# Mutating a minibinder against BlaI

The target was the regulatory protein BlaI from Lachnospiraceae.

Target sequence: MLTMKGENMEELTTAESMVMKTIWDHPHEMALQEIMKLTNETYGKDWKSQTVSTYIAKLVKKGFLRMNQSGRNATYEIIIPELSYQQEQSRKFVKFWNRGSVAQFLTAFYKDHKLTKEEIEELRKSIDELDQ

Starting binder: GKRELAEIYERKMDASFQAWIAASNAIVSSPSSNDDDPELDADFADKLQIYEYWEYRYESLMREILA

All structures were predicted, and each outcome reflects how the prediction model scored a variant's interface, with nothing measured.

## Design 1: M13Q, F17Y, P31W, D35M

With M13Q, F17Y, P31W and D35M, the design was far inferior to the starting binder by the score. In helix 1, M13 had rested on target R72, and F17 on target Q69, R72, N73 and A74. In the loop, P31 had grazed target K61 and D35's backbone had hydrogen-bonded to it. The variant could not be placed reliably, leaving the cause unclear.

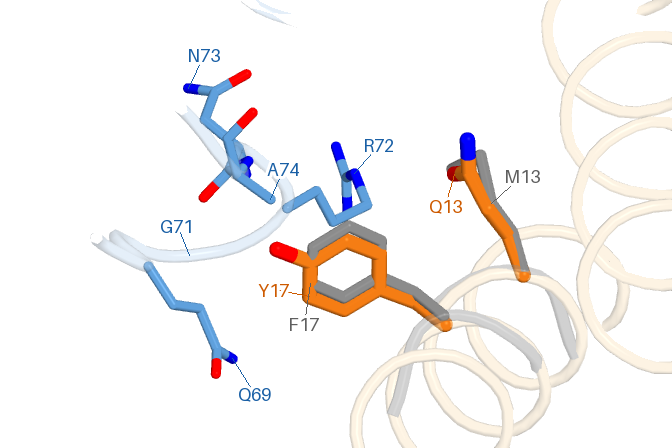
F17Y and M13Q overlaid on the earlier pose, with old side chains gray, new ones orange and target Q69, R72, N73 and A74 blue. Here and below, any dashes link polar atoms that lie close in one sampled model; the text goes by what most predictions agree on, which may be fewer bonds.

## Design 2: Q18L, D35E

Q18L and D35E left the score about level with the start. On helix 1, leucine gave up Q18's hydrogen bond to target Q69, while loop residue 35 lost both its bond to target K61 and its proximity to the like-charged target E10. These effects may have offset each other. Neither mutation was kept.

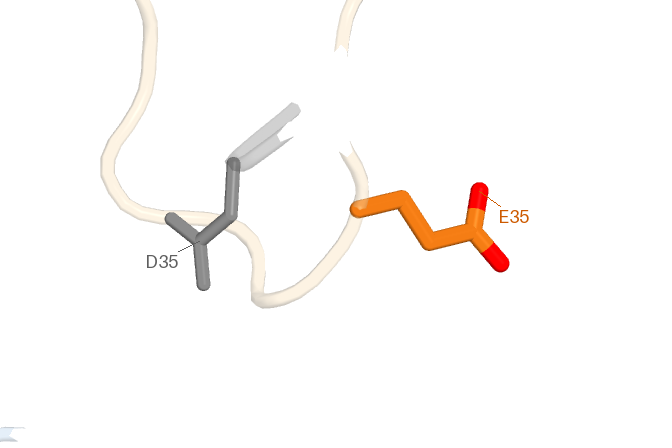
D35E, with the old binder overlaid on the new pose.

## Design 3: W20Y, N34D

The pair W20Y and N34D was superior by the score and became the current lead. W20 in helix 1 had leaned on target A74, whereas tyrosine hydrogen-bonded to S53 on a target helix. Loop residue 34 had no lasting contact in either form, so the new hydroxyl is the likelier explanation, although it was not tested alone.

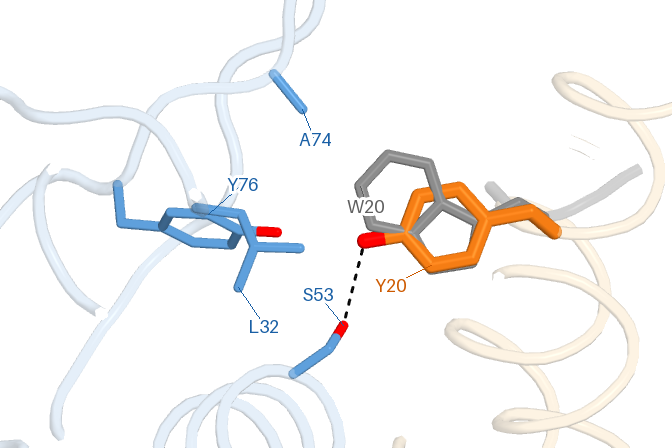
W20Y among target L32, S53, A74 and Y76.

## Design 4: M13V, Y51Q

M13V with Y51Q proved far inferior to the current lead by the score. Valine still lay against target R72, and helix 2 lost only Y51's faint touch on that arginine. Such small contact changes do not explain the drop.

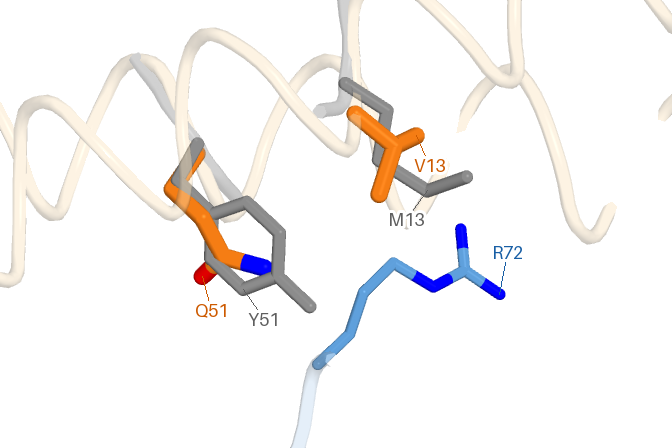
M13V and Y51Q near target R72.

## Design 5: S24F, I27V, E39R, Q49N

Combining S24F, I27V, E39R and Q49N gave a design superior by the score, and all four were carried forward. S24 in helix 1 had scarcely reached target A57 and M67, but phenylalanine packed against both, plus target V60 and Y76. V27 retained contact with target A57 and K58, while R39 and N49 in helix 2 made little or none. Covering a hydrophobic patch with a ring plausibly helped, though this design did not isolate it.

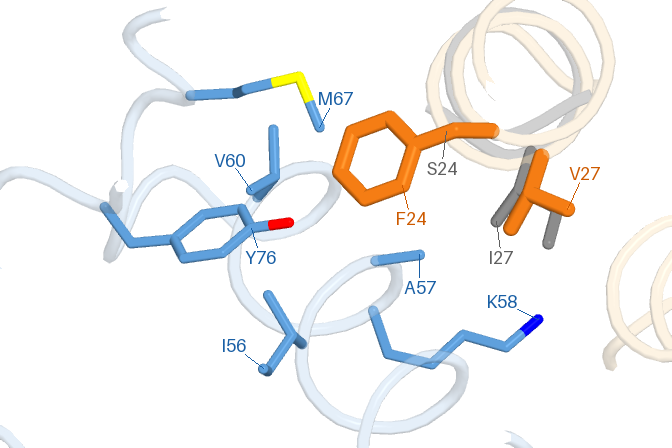
S24F and I27V with target I56, A57, K58, V60, M67 and Y76.

## Design 6: S30I

S30I was inferior to the current lead by the score. The loop serine had hydrogen-bonded to target K61, which isoleucine could do only through its backbone. Binder P31 also lost its bond to K61, and V27 its packing, suggesting that the small polar serine helped seat this region.

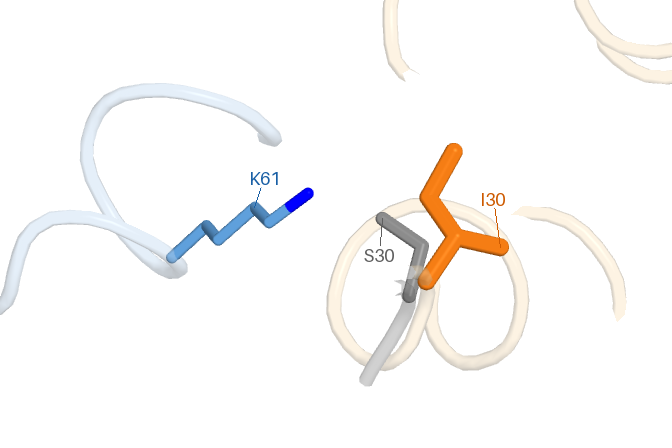
S30I beside target K61.

## Design 7: M13F

M13F scored on a par with the current lead and was not retained. Phenylalanine lay against target R72 as methionine had. Binder E10 gained a salt bridge to R72 while binder D41 lost one to target K58, possibly an even trade.

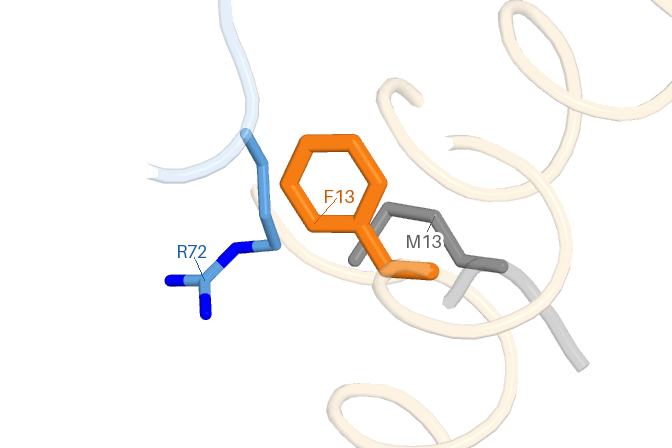
M13F beside target R72.

## Design 8: F17Y, D36P, F44W, A45L

Together, F17Y, D36P, F44W and A45L were far inferior by the score. Residue 17 shifted from target Q69 and R72 to N73 and the backbone of A74. Proline removed the loop's salt bridge to target K58. In helix 2, W44 added target A57 to its contacts with S53 and T54, and L45 stayed on target Q50. Lost charge pairing or extra bulk could have been responsible.

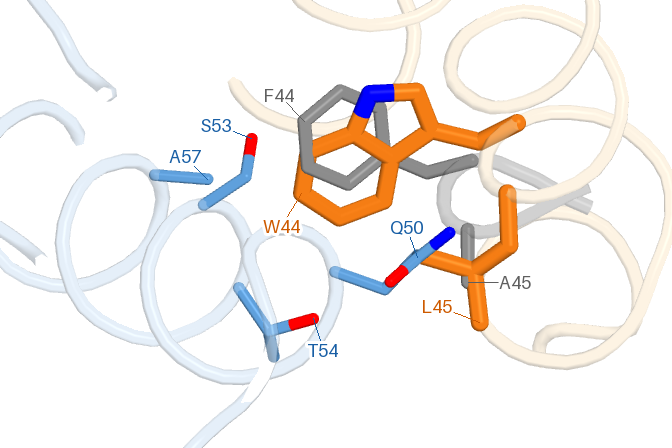
F44W and A45L facing target Q50, S53, T54 and A57.

## Design 9: S30Q

By the score, S30Q was inferior to the current lead. Glutamine is polar, yet like isoleucine it bonded to target K61 only through the backbone. Serine's short reach and hydroxyl therefore seemed to matter more than polarity alone.

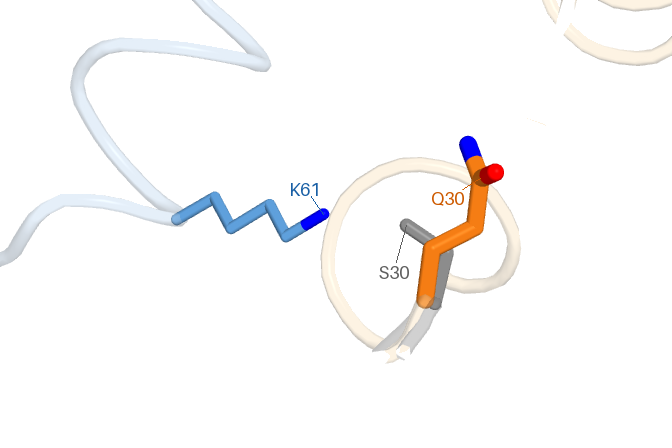
S30Q next to target K61.

## Design 10: F17S, Y51R

F17S and Y51R produced a design far inferior by the score. Both rings had packed against target R72, and F17 against target Q69 too, but their replacements only brushed R72. Removing both rings may have been costly, as may placing a positive charge near the target's arginine.

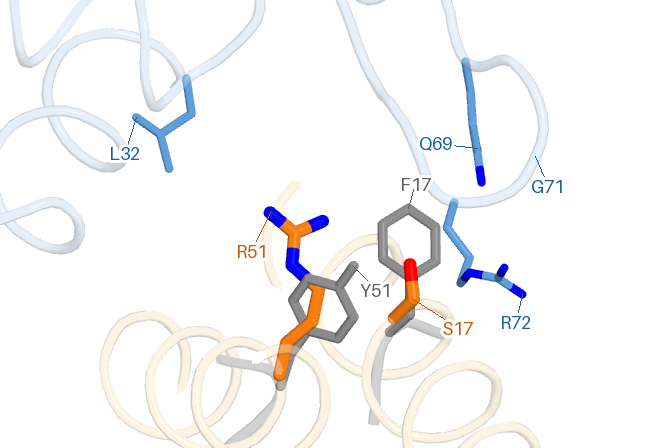
F17S and Y51R with target L32, Q69, G71 and R72.

## Design 11: Y20D, V27D

The design carrying Y20D and V27D was far inferior by the score. Y20 had hydrogen-bonded to target S53, and V27 had sat against target A57 and K58. No dependable arrangement emerged for the variant. Aspartate was probably too short to replace tyrosine, and its charge poorly suited to valine's nonpolar contacts.

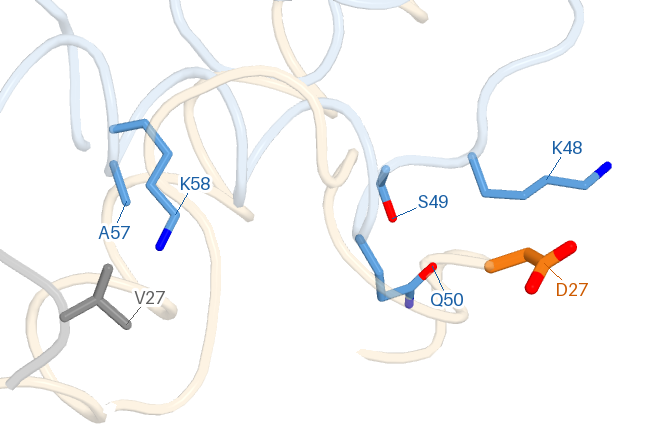
V27D overlaid on the earlier pose, with target K48, S49, Q50, A57 and K58.

## Design 12: F44L

F44L alone was superior by the score and became the current lead. The helix 2 phenylalanine had pressed on target S53 and T54, whereas leucine only skimmed those residues and A57. Meanwhile, binder F24 reached target I56 and binder D41 packed against T54. The smaller side chain may have let its neighbours settle closer.

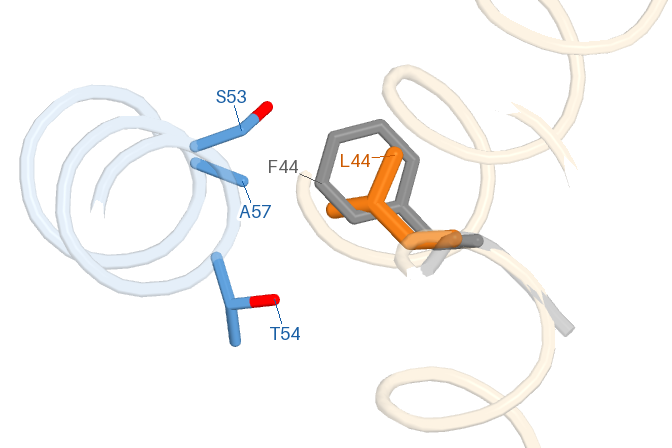
F44L opposite target S53, T54 and A57.

## Design 13: Y51Q

Y51Q was comparable to the current lead by the score and was not kept. Residue 51 lost its packing on target R72, while binder E10 gained a salt bridge there. This points to M13V, or the combination, as the problem in design 4, although the lead had since changed.

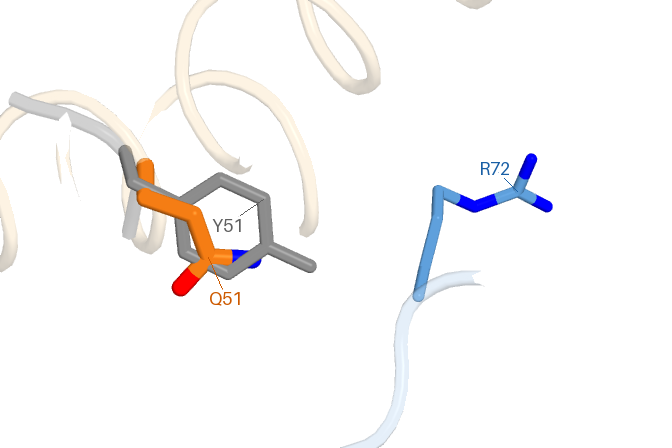
Y51Q near target R72.

## Design 14: M13S, F24P, V27A, L48S

M13S, F24P, V27A and L48S made the design far inferior by the score. Each shrank a side chain that had packed on the target, including helix 2's L48, which had met target L32, S49 and Q50. Proline could also have disrupted helix 1. The predicted complex was too uncertain to show new contacts, and no single mutation can be blamed.

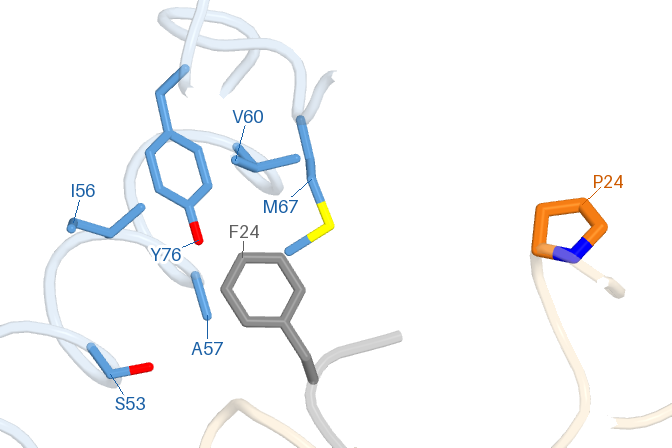
F24P overlaid on the earlier pose, among target I56, A57, V60, M67 and Y76.

## Design 15: F17N

With F17N the score was essentially unchanged, and the current lead stood. Asparagine hardly reached target R72, where the ring had packed, but binder Y51 gained a hydrogen bond to target N73. The ring thus appeared dispensable, at least with Y51 present.

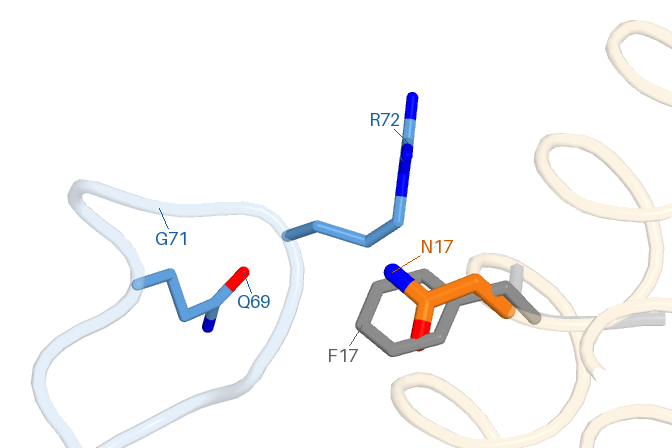
F17N with target Q69, G71 and R72.

## Design 16: D14A, I21L, L44A, Y51W

The set D14A, I21L, L44A and Y51W came out inferior by the score. In helix 1, A14 swapped a salt bridge with target R72 for simple packing, and L21 touched target Q69 as well as M67. A44 lost contact with the target, and W51 only grazed R72. The missing salt bridge is one plausible cause among several.

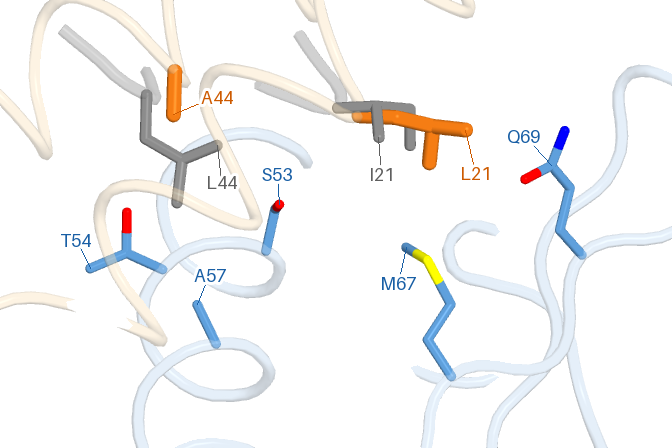
I21L and L44A with target S53, T54, A57, M67 and Q69.

## Design 17: Y51A, L66N

Y51A plus L66N roughly tied with the current lead by the score, and neither was adopted. Alanine gave up the packing on target R72, while residue 66, near the end of helix 2, had no stable contact before or after. Y51 again looked replaceable.

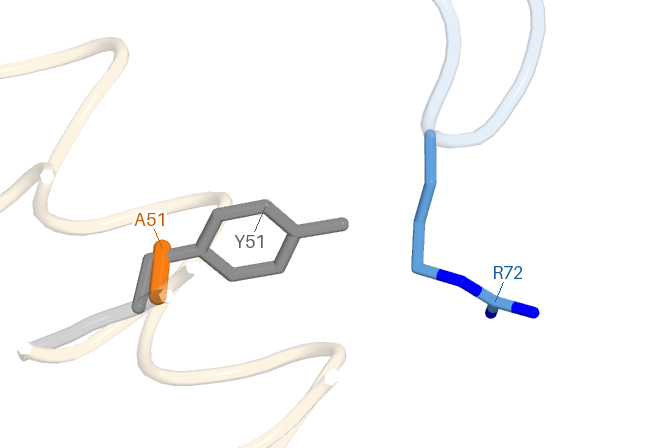
Y51A near target R72.

## Design 18: V27I

V27I was about equal to the current lead by the score, so valine stayed. Both branched side chains packed against target A57 and K58, suggesting that I27V had contributed little in design 5.

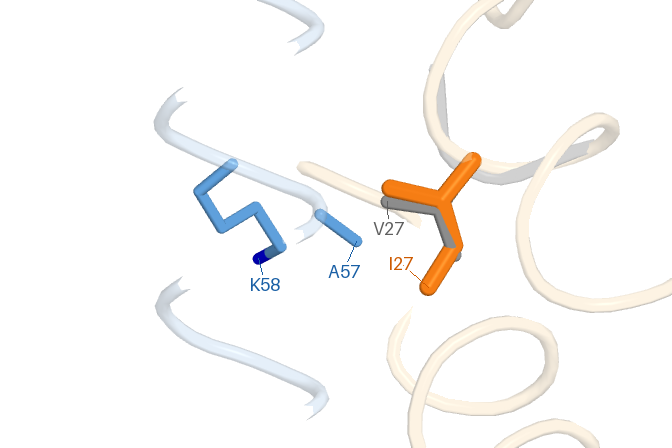
V27I beside target A57 and K58.

## The overall lead and what the predictions favor

Design 12 was the best overall, carrying W20Y, S24F, I27V, N34D, E39R, F44L and Q49N. It was far superior to the start by the score, with a confidently predicted interface.

Final binder: GKRELAEIYERKMDASFQAYIAAFNAVVSSPSSDDDDPRLDADLADKLNIYEYWEYRYESLMREILA

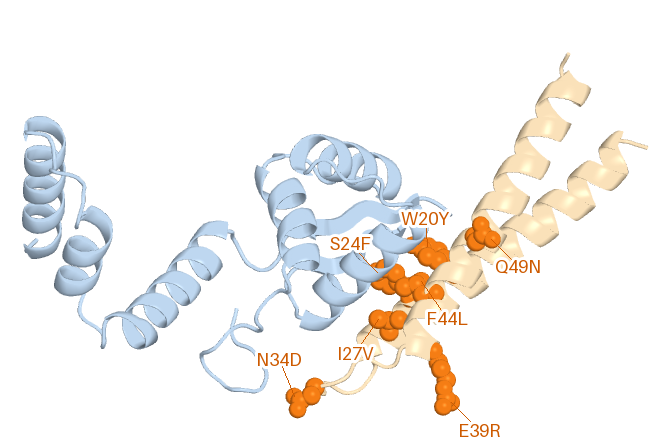
The final complex, with the target pale blue, the binder pale orange and side chains changed from the start as orange spheres.

The predictions favor a large hydrophobic ring at binder position 24, covering target I56, A57, V60, M67 and Y76, with I21, V28 and either valine or isoleucine at 27 around it. They also favor tyrosine at 20 for target S53, although neither ring was tested alone. Single mutations support serine at 30 for target K61 and leucine over phenylalanine at 44.

The best model also paired acidic binder residues with basic target ones: D14 with R72, and D36 and D41 with K58. On helix 2, L48 packed against target L32, S49 and Q50, and E52 hydrogen-bonded to target Q33, S49 and Q50.

Binder positions 13, 17 and 51 each tolerated some substitution, but designs changing two of them together fared much worse. The predictions argue against longer side chains at 30 and, on evidence from combined mutations only, against aspartate at 20 and 27, proline at 24 or 36, and stripping away the hydrophobic core of the interface.